The surface we are looking at belongs to a TIGR04076 family protein. It is a patch of strands and loops, taking in both ends of the chain, where acidic side chains and arginines lie among a few hydrophobic residues. Our binder is a nanobody, numbered sequentially along its chain rather than by an antibody scheme.

Here is the target: MMDVLEIRVHEIRGKCPVHREGDRITVDDHEIDLERTDALCTHALSTILHYTTILERNWCPVELGLTVDGDEEHAYMQCVDPGEPYTDGGTVIFQVRGLR

And here is the starting nanobody: QVQLVETGGGLVQAGGSLRLSCAASGNISILDIMGWYRQAPGKQRELVAAIKSKGNTKYADSVQGRFTISRDNAKNAVYLQMNSLTPEDTAVYFCNAIEIPLKGDRETYEYWGQGTQVTVSS

Predicted starting complex, target first:
């Protein structure tokens, strides 16, 4: 079974030229739904693609270690930019949920 | 603003069939996911079947092969054909819909109907 995944920009630490808090990325089957996606940073894509194939088919954030306190409703992930002091940018934290 | 209205519930003998219908009203775009959940007394609500606007479907294991979900995108309506009913299918059936707006809207909306009773007698 493939869920539609809603990926929200949950927190931005530092600066991000692409994403704003609350922005949505929508993943549906084999595609990122561009009409239901506010922005998509290429530095976030590797993390997003790494987990969304699994989460679409088997929603399991606790088992994947992507959540806290046993919260089975949300998964969390970040872009690859570590932010200051290592870059001049920032780190984006995404919150993911499955839409059924 | 959007309202879901279920019809088609009722009492039926085991082995019988029912067809549930649900229509959305309100000034809305197409609903991206529509489906049916059910809740029997003392149990948690469970997914029965869902259908995307593109036509992809999924079913609970317990109803696979007996139930068929379909939709009419022009009417924002969803249907559940229930065949080979057993007493274990007795529950209140709820219509559900998810609207994923175009970019620029920061909300994803979820709607629920008030439910319709399906009772299957042995």
């Amino acid at each position: 079974m493939m869920d539609v995944l809603e990926i929200r920009v949950h927190e931005i630490r530092g600066k991000c030229p692409v994403h704003r808090e609350g922005d949505r990325i929508t993943v549906d089957d084999h595609e990122i739904d561009l009409e239901r996606t506010d922005a998509l940073c290429t530095h976030a894509l590797s993390t997003i693609l790494h987990y969304t194939t699994i989460l679409e088919r088997n929603w399991c954030p606790v088992e994947l270690g992507l959540t806290v306190d046993g919260d089975e409703e949300h998964a969390y992930m970040q872009c690859v930019d570590p932010g200051e002091p290592y870059t001049d940018g920032g780190t984006v934290i995404f919150q993911v949920r499955g839409l059924r | 603003q959007v309202q879901l209205v279920e019809t088609g519930g009722g009492l039926v003998q085991a082995g019988g069939s029912l067809r549930l219908s649900c229509a959305a009203s309100g000034n809305i775009s197409i609903l991206d996911i529509m489906g049916w959940y059910r809740q029997a007394p003392g149990k948690q609500r469970e997914l029965v079947a869902a259908i995307k606007s593109k036509g992809n479907t999924k079913y609970a294991d317990s109803v696979q092969g007996r139930f068929t979900i379909s939709r009419d995108n022009a009417k924002n309506a969803v249907y559940l054909q229930m065949n080979s009913l057993t007493p274990e299918d007795t529950a209140v059936y709820f219509c559900n819909a998810i609207e994923i707006p175009l970019k620029g809207d920061r909300e994803t909306y979820e709607y629920w109907g008030q439910g319709t009773q399906v009772t299957v007698s042995s």

Every structure and binding outcome here comes from computation, with no experiment behind it. Changes are always in the binder, and we compare each mutant with its parent, the best design so far.

## Mutant 1

We begin with serine in place of Asn56, which has no steady contact, and glutamate in place of Ile98, which rests against the target's Leu99 and Arg100.

With this modification, predicted affinity falls sharply, and no reliable pose emerges. Trading a hydrophobic contact for a charge may be costly in this background, but we cannot separate the changes.

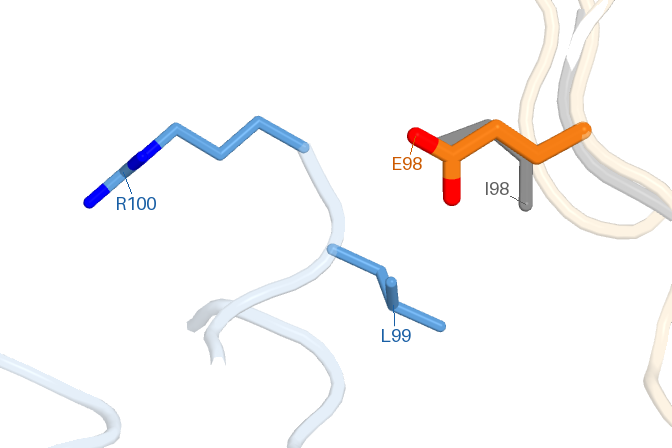
Glutamate (orange) in place of Ile98 (gray), overlaid on the parent's pose, with target Leu99 and Arg100 (blue). Each close-up shows one of several predicted models, with close polar atoms joined by dashes; the text counts only contacts that most of the models share.

## Mutant 2

Now take phenylalanine in place of Ile33 and alanine in place of Ile98. Both isoleucines touch the target's Leu99 and Arg100, and Ile33 also reaches its Val4.

With these in place, the target is predicted to be engaged far worse than by the parent. The binder finds no convincing position, perhaps because enlarging one side chain and shrinking the other spoils their shared fit.

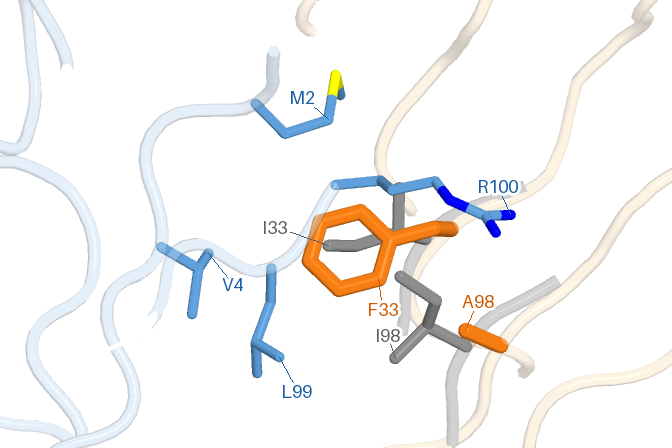
Phenylalanine in place of Ile33 and alanine in place of Ile98, with target Val4, Leu99 and Arg100.

## Mutant 3

In CDR2, we have arginine in place of Lys52 and leucine in place of Lys54. Both lysines form salt bridges with target Asp28; the first also touches its Val4, and the second pairs with its Glu31.

These changes greatly weaken predicted binding, leaving the pose uncertain. Arginine keeps the charge, but leucine plausibly leaves an acidic loop short of a partner.

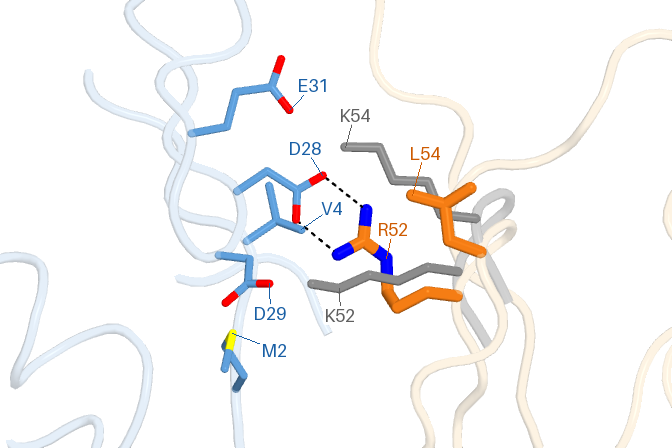
Arginine in place of Lys52 and leucine in place of Lys54, with target Val4, Asp28 and Glu31.

## Mutant 4

Over in CDR3, consider glycine in place of Leu102, which leans on target Glu35, and proline in place of Arg106, which contacts target Arg8, Glu21 and Gly22.

Through these changes, computed affinity holds about steady, so we keep the parent. The glycine backbone hydrogen-bonds to target Arg24 and proline keeps the backbone bond to Arg8, while neighbours lose target Asp38. Neither original side chain seems essential here.

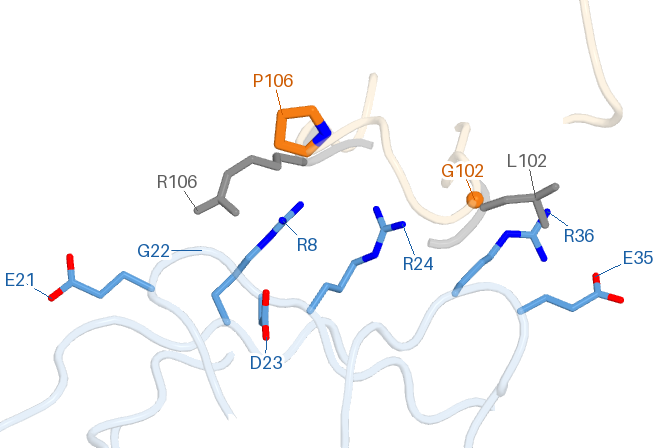
Glycine in place of Leu102 and proline in place of Arg106, with target Arg8, Arg24 and Glu35.

## Mutant 5

Next come glycine in place of Asn56, which has no steady partner, and glutamate in place of Asp105, which grazes target Arg24.

With both present, the modelled target is engaged about as well as by the parent, which stays. Glycine brushes target Met1, and the glutamate backbone and binder Pro101 gain contact with target Arg24. Lost hydrogen bonds to target Glu21 and Arg8 may offset that.

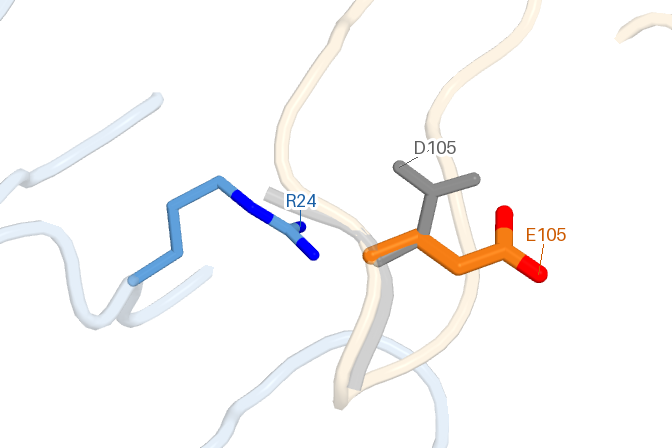
Glutamate in place of Asp105, with target Arg24.

## Mutant 6

Here we have threonine in place of Lys52 and tyrosine in place of Lys54, the lysines that between them hold target Asp28 and Glu31.

The pair weakens expected binding severely, and no dependable pose appears. Removing both positive charges probably leaves this acidic stretch poorly matched.

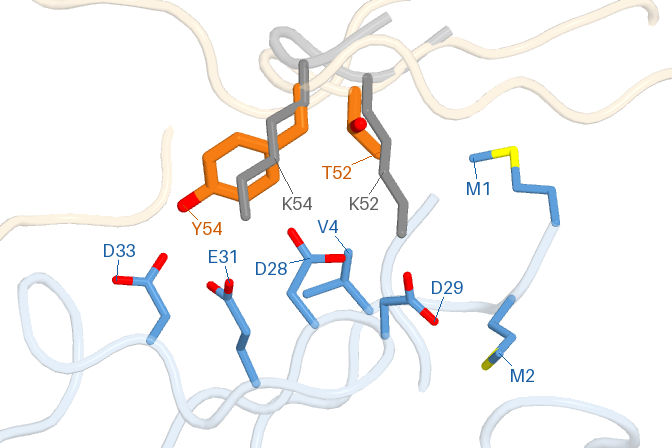
Threonine in place of Lys52 and tyrosine in place of Lys54, with target Asp28, Asp29 and Glu31.

## Mutant 7

This mutant has leucine in place of Ile33 and glutamine in place of Ile98, where the isoleucines cover the target's Leu99 and Arg100.

Thus modified, the binder's predicted affinity drops steeply, and its placement is unclear. Altered branching or added polarity could disturb the packing against the target's C-terminus.

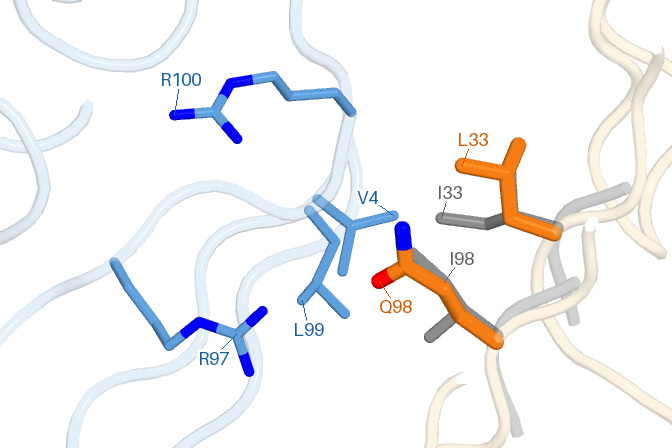
Leucine in place of Ile33 and glutamine in place of Ile98, with target Val4, Arg97, Leu99 and Arg100.

## Mutant 8

Now consider glutamate in place of Pro101, whose backbone bonds to target Arg24, and arginine in place of Thr108, which hydrogen-bonds to target Glu6, Arg8 and Arg24 and touches Leu99.

With these in place, computed engagement is far worse than the parent's, without a trustworthy pose. Arginine may be too large for the threonine's site, and losing proline may loosen the loop.

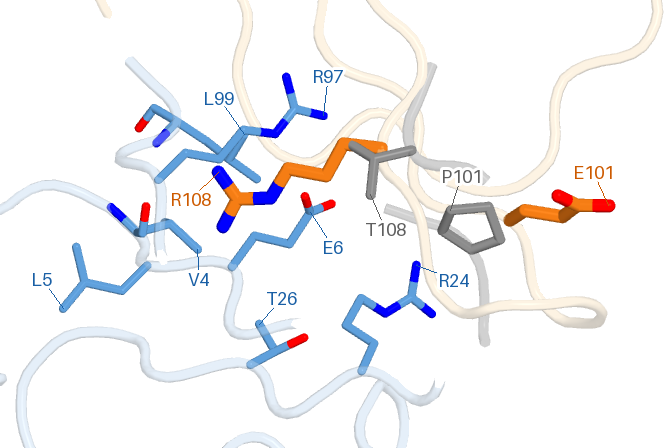
Arginine in place of Thr108 and glutamate in place of Pro101, overlaid on the parent's pose, with target Glu6, Arg24 and Leu99.

## Mutant 9

We turn to histidine in place of Lys58, which touches target Met1 and pairs with Asp3, and aspartate in place of Ile100, which lies against target Arg36 and Leu99.

Together they weaken modelled binding greatly, and no clear arrangement results. The lost salt bridge, the lost hydrophobic packing, or both could be responsible.

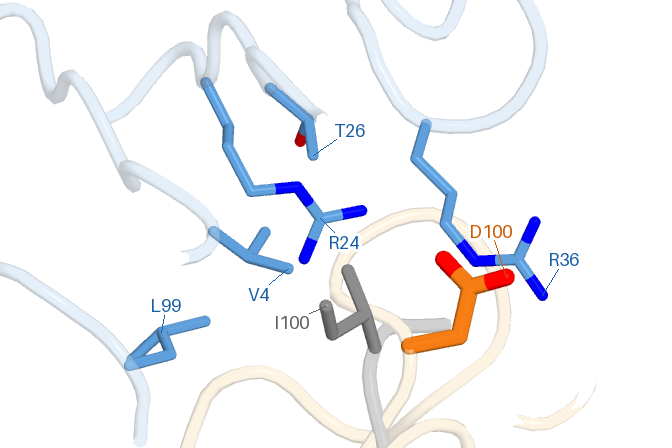
Aspartate in place of Ile100, overlaid on the parent's pose, with target Arg24, Arg36 and Leu99.

## Mutant 10

Take glutamate in place of Ile98, which sits against target Leu99 and Arg100, with tryptophan in place of the binder's Glu99, which has no steady contact.

Through these changes, predicted affinity rises, and this becomes our parent. Glu98 still touches target Leu99 and forms a salt bridge with Arg97, despite the like charge of target Glu6 nearby. Trp99 makes no lasting contact. Since mutant 1 carries the same glutamate, the accompanying change appears to matter, though the contacts do not tell us why.

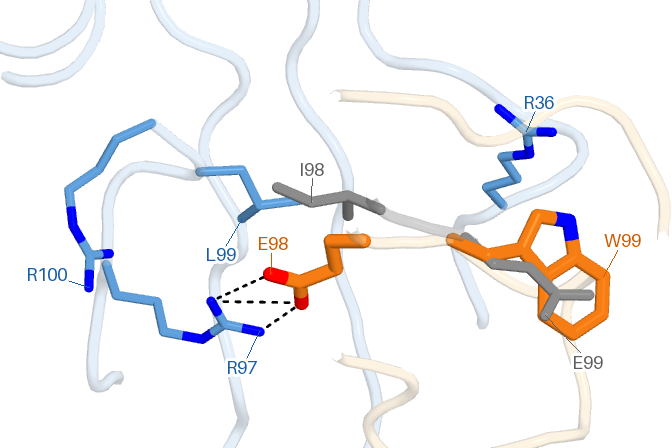
Glutamate in place of Ile98 and tryptophan in place of Glu99, with target Arg97, Leu99 and Arg100.

## Mutant 11

Next we have serine in place of Asn56, which now touches target Met1, and glutamine in place of Leu102, which rests on target Glu35.

With both present, the target is expected to be engaged far worse than by the parent. We have no reliable contacts to explain this, and glycine is tolerated at each position in earlier mutants.

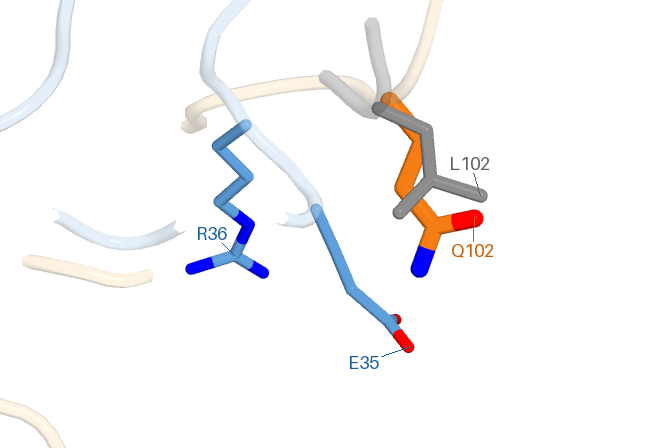
Glutamine in place of Leu102, overlaid on the parent's pose, with target Glu35 and Arg36.

## Mutant 12

Here are asparagine in place of Lys54 and tyrosine in place of Arg106. The old residues form salt bridges with target Asp28 and Asp23, respectively.

These changes sharply weaken computed binding, leaving no settled pose. Lost charge pairing is a likely cause, perhaps chiefly at position 54, since mutant 4 manages without the arginine.

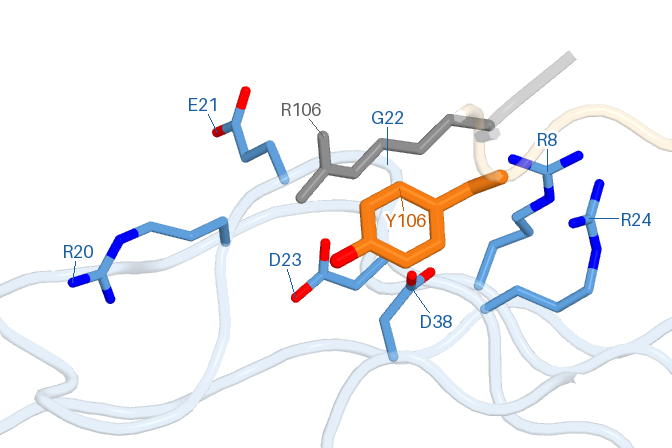
Tyrosine in place of Arg106, overlaid on the parent's pose, with target Arg8, Gly22 and Asp23.

## Mutant 13

Now take lysine in place of Asp32, which pairs with target Arg36, and threonine in place of Lys52, which contacts target Met2, Val4 and Asp28.

So modified, the binder gains predicted affinity, and we carry both changes forward. Lys32 forms salt bridges with target Asp28 and Asp33 and touches Leu99, while Thr52 stays against target Val4. Plausibly, the new lysine takes over the old one's acidic partner. Mutant 6 has the same threonine, but with neither Lys32 nor Lys54 to support it.

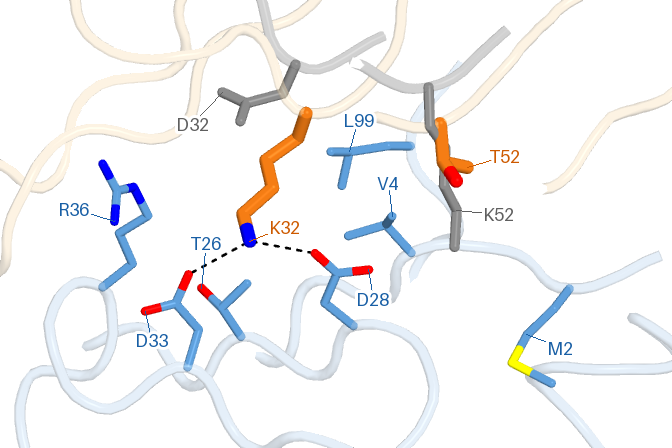
Lysine in place of Asp32 and threonine in place of Lys52, with target Val4, Asp28, Asp33 and Arg36.

## Mutant 14

Consider glutamine in place of Thr52, which touches target Val4, and tryptophan in place of Glu98, which pairs with target Arg97 and touches Leu99.

With these in place, modelled engagement is far worse than the parent's. Glutamine keeps target Val4 and hydrogen-bonds to the Met2 backbone. Tryptophan lies against target Arg97 and Leu99 but cannot form the salt bridge, and its bulk may explain why binder Lys32 and Ile33 lose packing nearby.

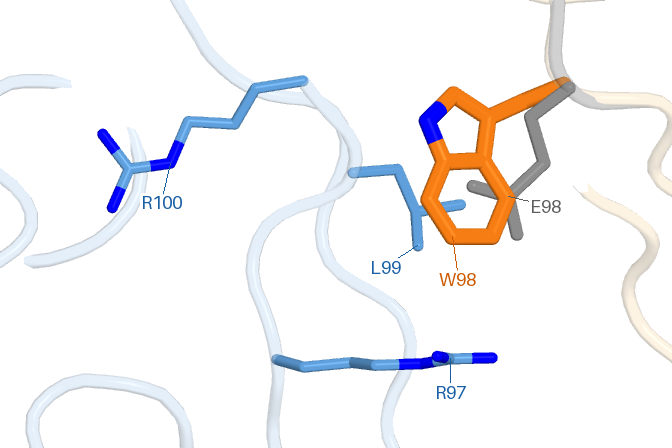
Tryptophan in place of Glu98, with target Arg97, Leu99 and Arg100.

## Mutant 15

We come to arginine in place of Lys103, which bonds backbone to backbone with target Glu35 and touches Thr37 and Asp38, and serine in place of Glu107, whose backbone bonds to target Arg24.

The changes greatly weaken predicted binding, and the pose becomes uncertain. Those hydrogen bonds need no particular side chain, so altered packing or loop shape may be responsible.

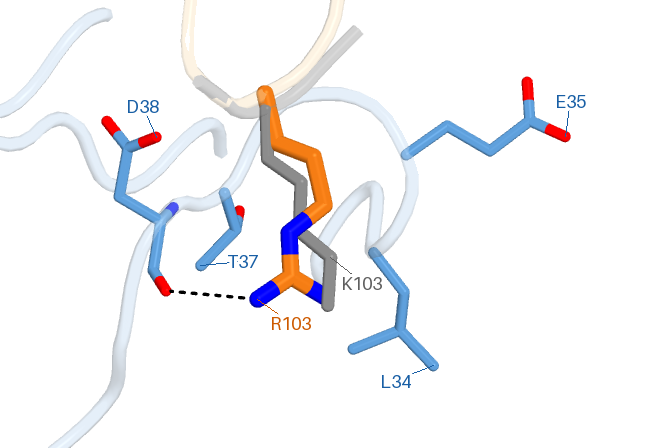
Arginine in place of Lys103, with target Glu35, Thr37 and Asp38.

## Mutant 16

Here we have asparagine in place of Lys32, which pairs with target Asp28 and Asp33, and isoleucine in place of Glu98, which pairs with target Arg97.

Through these changes, expected affinity falls, and the parent stays. Asparagine only grazes target Arg36, while isoleucine rests on target Leu99. The missing salt bridges are the likely reason.

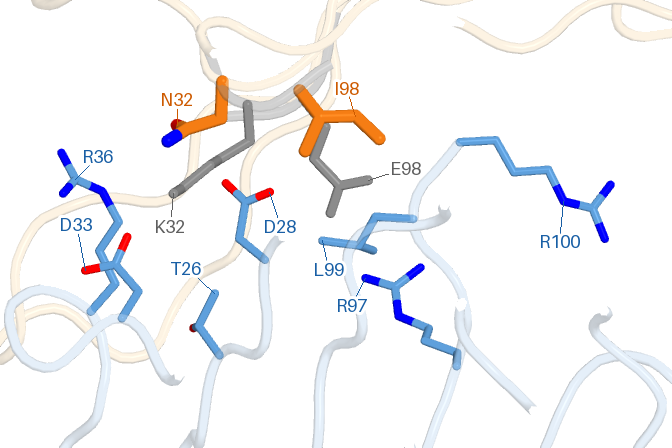
Asparagine in place of Lys32 and isoleucine in place of Glu98, with target Asp28, Asp33, Arg97 and Leu99.

## What this surface asks for

Our best design is mutant 13, carrying Lys32, Thr52, Glu98 and Trp99. It is predicted to bind far better than the start, with moderate confidence in the interface.

Here is its sequence: QVQLVETGGGLVQAGGSLRLSCAASGNISILKIMGWYRQAPGKQRELVAAITSKGNTKYADSVQGRFTISRDNAKNAVYLQMNSLTPEDTAVYFCNAEWIPLKGDRETYEYWGQGTQVTVSS

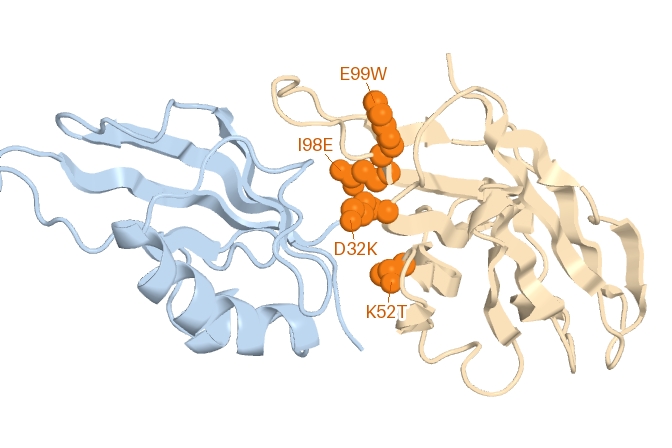
The whole complex, with the target pale blue, the binder pale orange, and side chains that differ from the start as orange spheres.

Because the changes come in pairs, our lessons about single positions are inferences. The predictions favor lysines at binder positions 32 and 54, facing the target's acidic loop from Asp28 to Asp33. With those present, threonine suffices at 52. Around the target's Leu99, they favor keeping isoleucines at binder positions 33 and 100, with glutamate at 98 reaching target Arg97 and tryptophan alongside at 99.

They also favor preserving binder Lys58 opposite target Asp3, and the CDR3 stretch including Pro101, Lys103 and Thr108, which holds the target largely through backbone hydrogen bonds. What they suggest avoiding is stripping positive charge from opposite the acidic loop, crowding the target's C-terminus with aromatic rings at binder positions 33 or 98, and assuming that a side chain is free to change because its backbone makes the contact.